Biochemist: The target is a MerR family transcriptional regulator from the Bacteroidota/Chlorobiota group.

Target sequence: MKKLYYSIGEICKMTGIEAHVLRYWETVFPQLSPMKGKSGARRYKEADIALILELQDLIHHKGYSTQGALKVLEKKASTPGEHQPDAKETLSGDLKRELLEIRETLSVIYQKL

Starting minibinder: SEAELFATMSKAKRLLRRLVKSMPALEDLAGMFIATVEDYQDGDDSDEVKSEIRSLAAELIRRLQ

Structural biologist: All structures and binding effects discussed here are computed predictions, not measurements.

Biochemist: What does I53W do in the binder's third helix?

Structural biologist: It ranks far worse. I53 rests against target L113, whereas the tryptophan design cannot be placed reliably on the target. The large ring may simply not fit.

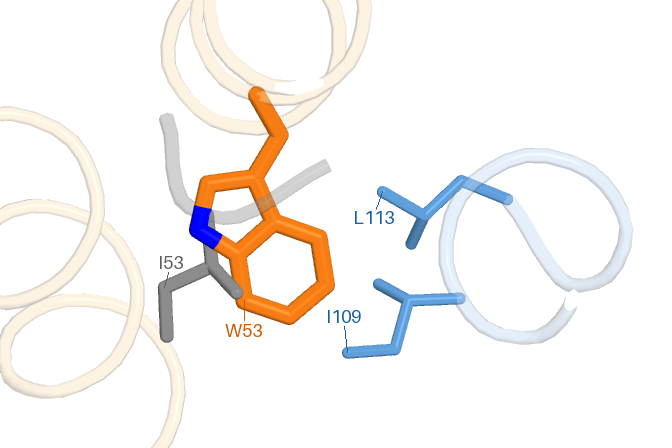
I53W near target I109 and L113, with the old side chain gray, the new one orange and target residues blue. Throughout, dashed lines are the polar contacts of just the one model drawn; the text goes by what most predictions agree on, which may be fewer bonds.

Biochemist: And D28N, in the second helix?

Structural biologist: That is expected to hurt. D28 hydrogen-bonds to target Y24 and T66. Asparagine stays with Y24 but loses T66, suggesting that the charged carboxylate is better at accepting hydrogen bonds from both hydroxyls.

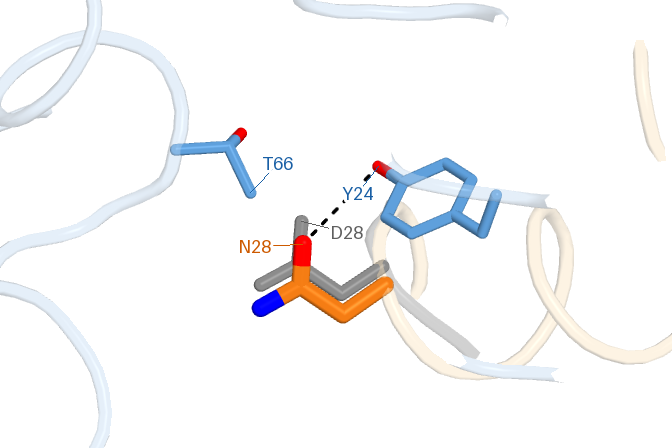
D28N with target Y24 and T66.

Biochemist: How about L64M, near the end of the third helix?

Structural biologist: It ranks better and becomes the parent sequence. Leucine touches target I102 and R103; methionine also reaches L99 and L106, though a backbone hydrogen bond to R103 drops out. Its flexible chain probably adapts well to this hydrophobic patch. Binder L16 also gains contact with target I102.

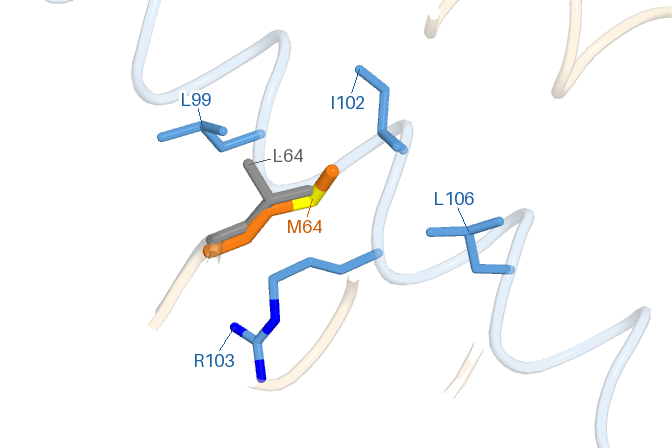
L64M among target L99, I102, R103 and L106.

Biochemist: What happens with P24M, at the start of the second helix?

Structural biologist: This is a much poorer predicted binder. P24 lies against target A87, and with methionine the position of the whole binder becomes uncertain. Proline's rigidity may help set up the helix.

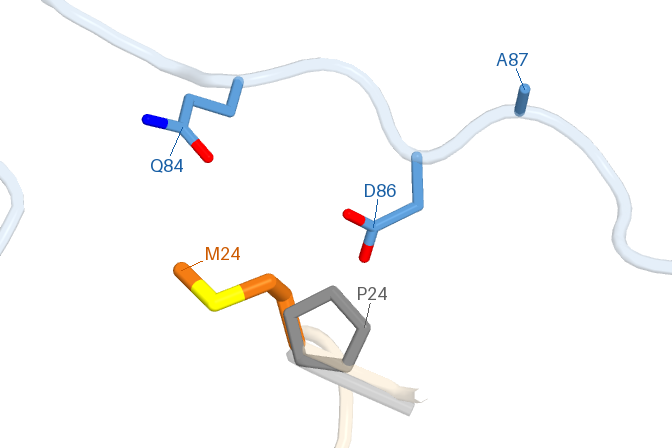
P24M near target Q84, D86 and A87.

Biochemist: Further along that helix, what about M32E?

Structural biologist: It is expected to be a far weaker binder. M32 nestles among target H20, V21 and Y24. Glutamate keeps these neighbors and adds a hydrogen bond to H20, but that probably cannot repay the cost of stripping water from a charge.

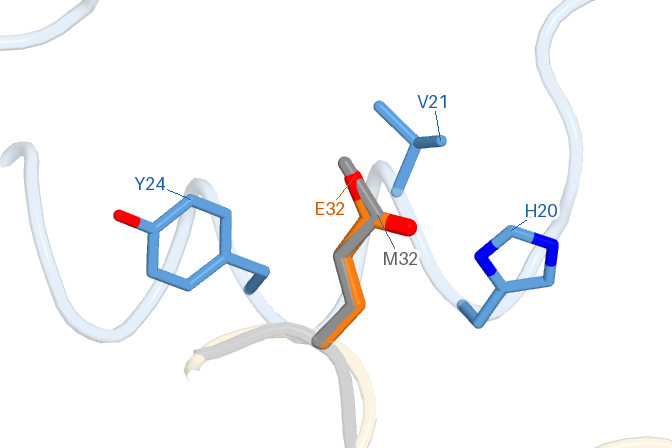
M32E with target H20, V21 and Y24.

Biochemist: How does A35I+I61S fare?

Structural biologist: The pair ranks much worse. In the second helix, isoleucine extends alanine's contact with target R23 to Y24 and T27, while binder D39 loses its packing with target R23 and its salt bridge to K36. In the third, I61 covers target L106 and S107, but serine only grazes R103 and L106. Crowding, lost hydrophobic surface or both could be responsible.

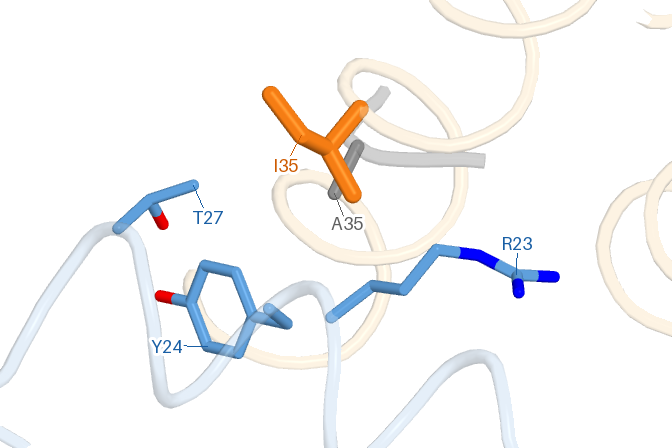
A35I with target R23, Y24 and T27.

Biochemist: And R18P+L56M?

Structural biologist: Together they are expected to hurt badly. Proline removes R18's salt bridge to target E98 and may distort the first helix. Methionine, in the third, keeps leucine's contact with target H20, and binder D44 gains a salt bridge to target R23. Proline is the likelier cause, but neither substitution appears alone.

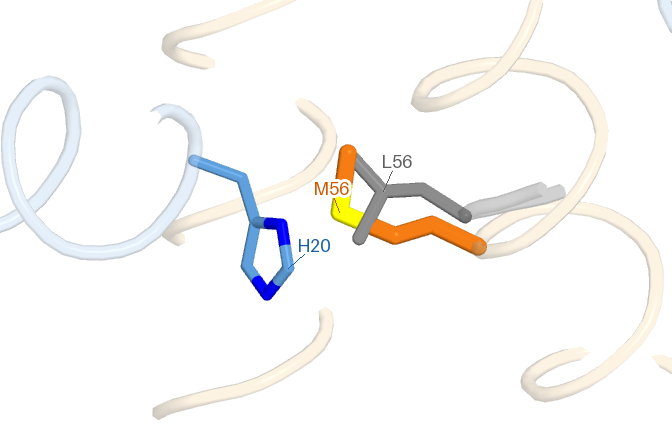
L56M beside target H20.

Biochemist: Back at binder position 53, what does I53L give?

Structural biologist: A poorer predicted binder. Leucine still meets target L113, but binder M9 and K50 lose touch with that residue, while binder F33 gains target I109. Taken with the tryptophan result, this suggests the site depends on isoleucine's particular shape.

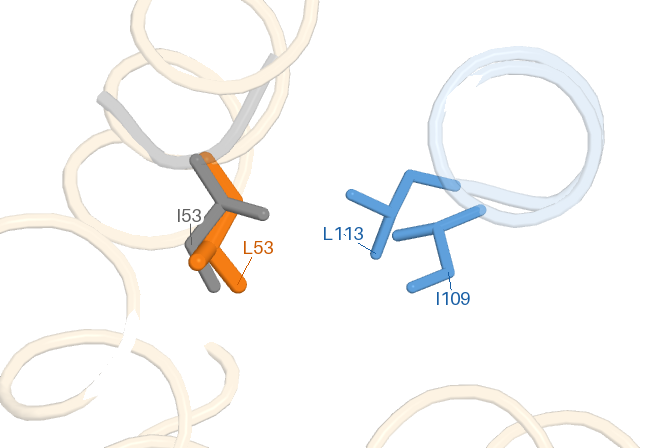
I53L near target I109 and L113.

Biochemist: What about S22L+D39E?

Structural biologist: This design ranks worse. Leucine, in the first helix, firms up serine's faint contact with target L95. In the second, D39 forms salt bridges with target R23, K36 and R42, of which glutamate keeps only the one to R42. The longer chain may misplace the charge, although the two effects cannot be separated.

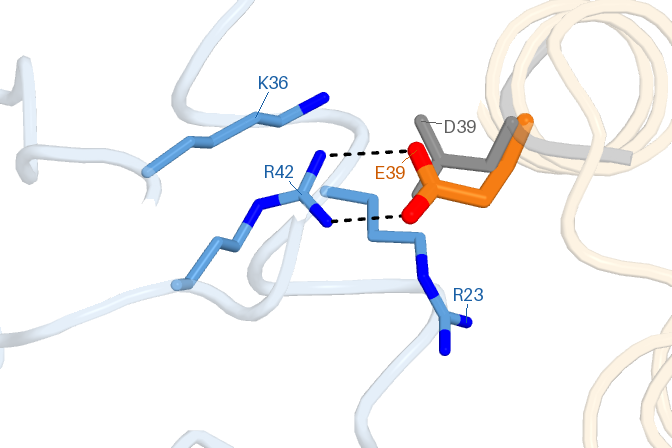
D39E with target R23, K36 and R42.

Biochemist: What does R54M do in the third helix?

Structural biologist: Predicted binding is far weaker. Both side chains lie along target Y110 and L113, but only arginine hydrogen-bonds to the L113 backbone. Its polar tip therefore seems to matter, and methionine has no equivalent.

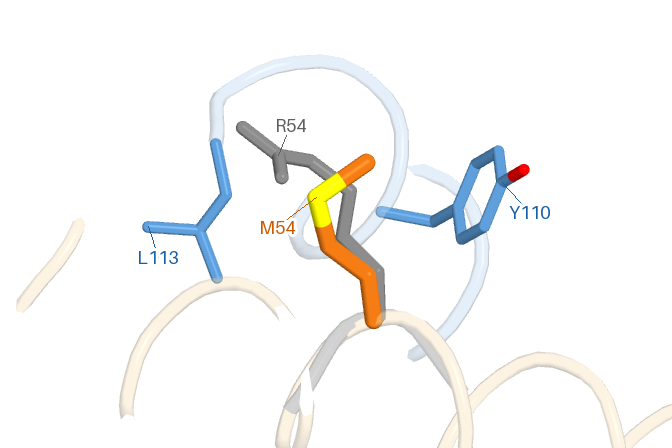
R54M with target Y110 and L113.

Biochemist: And L56Q, in the same helix?

Structural biologist: That ranks far worse than the parent sequence. Leucine leans on target H20, while glutamine makes no lasting contact with the target. A polar amide is probably a poor replacement for nonpolar surface against that ring.

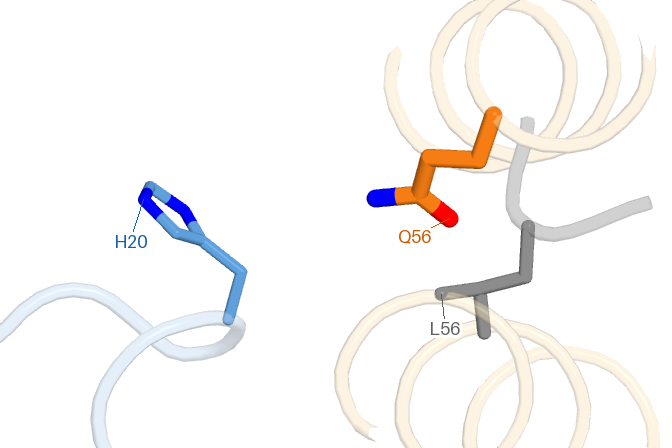
L56Q beside target H20.

Biochemist: One turn earlier, how does E52L do?

Structural biologist: It is expected to hurt greatly. Leucine touches target H20 as glutamate does, but binder A35 and D39 lose packing with target R23, and D39 loses its salt bridge to target K36. The acid may help organize this positively charged region.

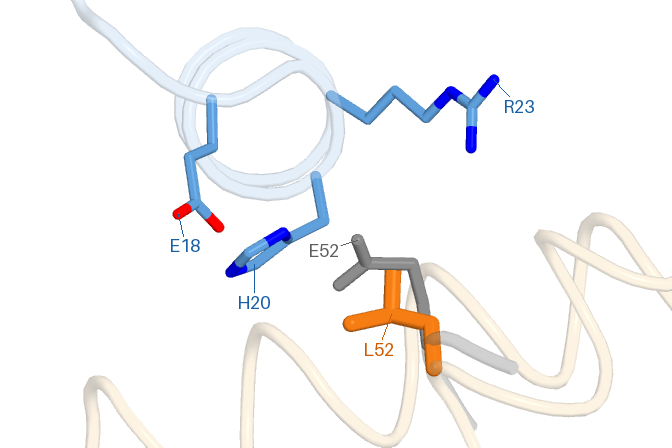
E52L near target E18, H20 and R23.

Biochemist: What about E38S, in the second helix?

Structural biologist: It is a better predicted binder and becomes the parent sequence. Neither residue holds a steady contact with the target, so the effect appears indirect. Binder D44 gains a salt bridge to target R23, and binder P24 and E52 pick up target P85 and A19, respectively. The contacts do not reveal why.

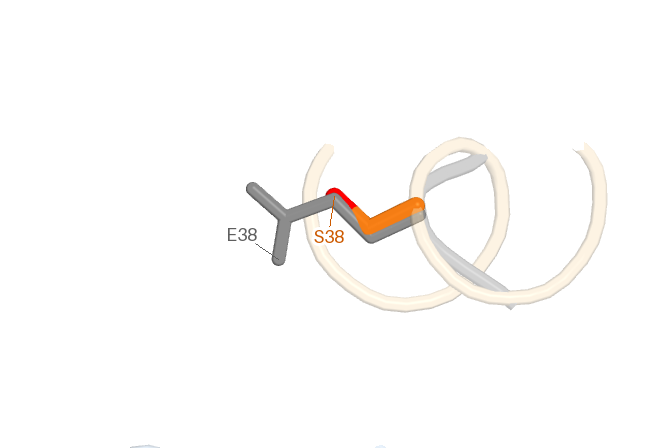
E38S, with no target residue close enough to be drawn.

Biochemist: How does K11E+M64L compare?

Structural biologist: It ranks about the same, so the parent sequence stays. In the first helix, K11 touches target T105 and forms a salt bridge with E101; glutamate instead puts like charges together. Returning to leucine at 64 gives up target L106, and binder I61 loses target R103. Both changes look unfavorable, and the contacts leave the even outcome unexplained.

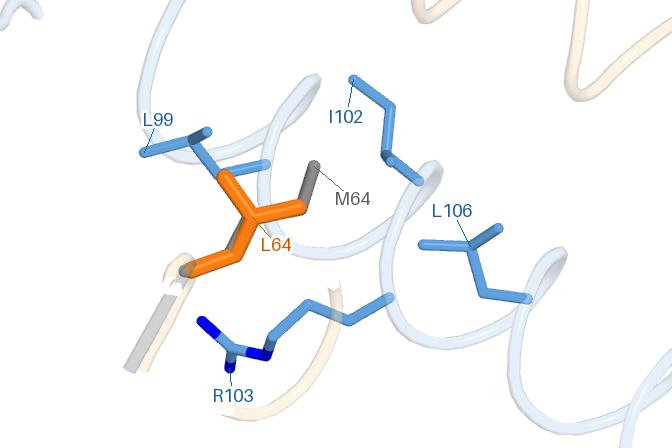
M64L among target L99, I102, R103 and L106.

Biochemist: And L15Q+F33H?

Structural biologist: The combination is expected to help, and both are carried forward. In the first helix, glutamine keeps leucine's contact with target I102, loses E101 and adds a hydrogen bond to T105. In the second, histidine meets target L106 as phenylalanine does. Binder M23 gains target L99, while binder K11 lets go of target E101. The new hydrogen bond may contribute, but neither substitution can take sole credit.

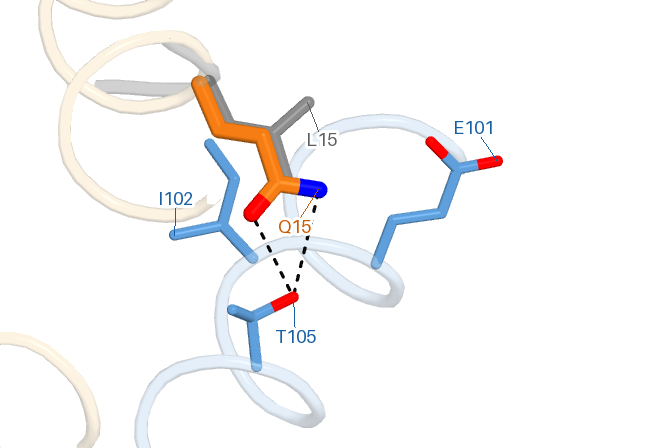
L15Q with target E101, I102 and T105.

Biochemist: What does A58L do in the third helix?

Structural biologist: Predicted binding hardly changes, and alanine stays. It sits against target Y110, which the larger leucine only brushes, and binder M23 loses target L95. Extra bulk apparently finds nothing useful to fill.

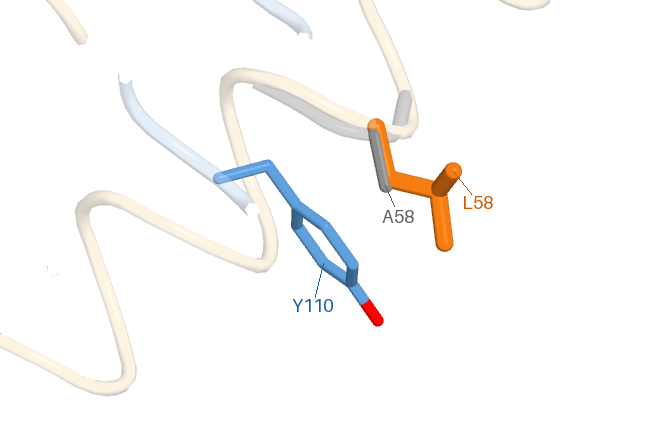
A58L beside target Y110.

Biochemist: What about E4R, early in the first helix?

Structural biologist: It ranks level with the parent sequence and is not kept. E4's salt bridge to target K112 disappears, and arginine finds no stable partner. That pair may add little because it lies at the edge of the interface, where water competes.

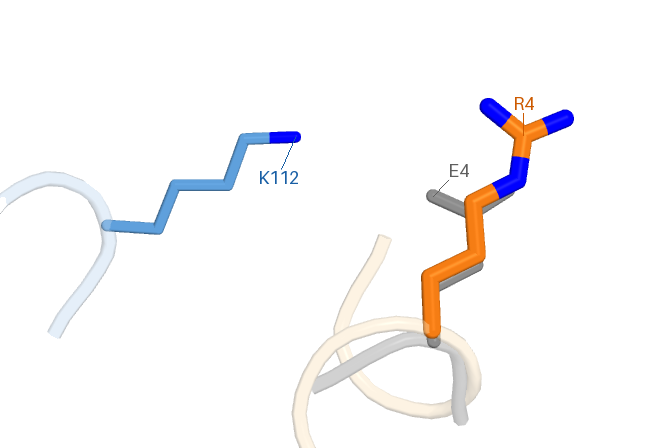
E4R near target K112.

Biochemist: And A57E, in the third helix?

Structural biologist: The ranking is essentially unchanged, so alanine remains. Glutamate keeps the contact with target L106 and adds I109, and binder R54 gains packing with target L113. However, binder M9 loses target L113, A58 loses target Y110, and E52 loses a hydrogen bond to target H20. Gains and losses may cancel.

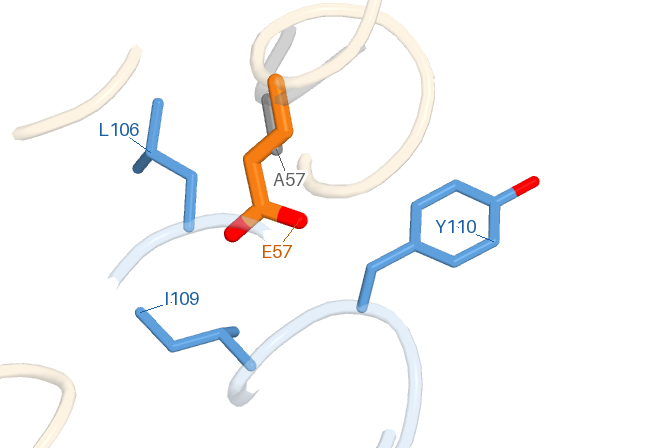
A57E with target L106, I109 and Y110.

Biochemist: Which design is best overall?

Structural biologist: The one carrying L15Q+F33H+E38S+L64M. It ranks far better than the starting design, and its interface is predicted with confidence.

Final sequence: SEAELFATMSKAKRQLRRLVKSMPALEDLAGMHIATVSDYQDGDDSDEVKSEIRSLAAELIRRMQ

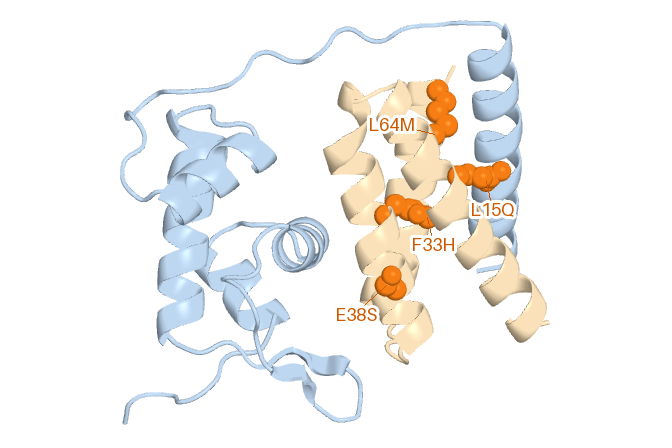
The final complex, with the target pale blue, the binder pale orange and the side chains that differ from the start as orange spheres.

Biochemist: So what does this target want from a binder?

Structural biologist: The predictions favor covering two regions. Along the target helix running from L95 toward L113, they favor mostly hydrophobic side chains of the right shape. These include binder I53 against target L113 and M64 reaching from target L99 to L106, though leucine at 64 does as well when paired with K11E. Binder M9, L19, L60 and I61 extend that surface. Polar groups suit it where they have partners: binder R54 with the target L113 backbone and, less certainly, binder Q15 with target T105 and R18 with target E98.

Around target H20, R23 and Y24, the predictions favor nonpolar binder M32 and L56 alongside well-placed acids: D28 for target Y24 and T66, E52 for target H20 and R23, and probably D39 for target R23, K36 and R42. Away from direct contact, they prefer serine to glutamate at binder position 38, while positions 4, 57 and 58 tolerate the substitutions tried.

They argue against a charge at binder position 32, glutamine at 56, leucine or tryptophan at 53, removing the charge at 28, 52 or 54, and replacing P24 with methionine.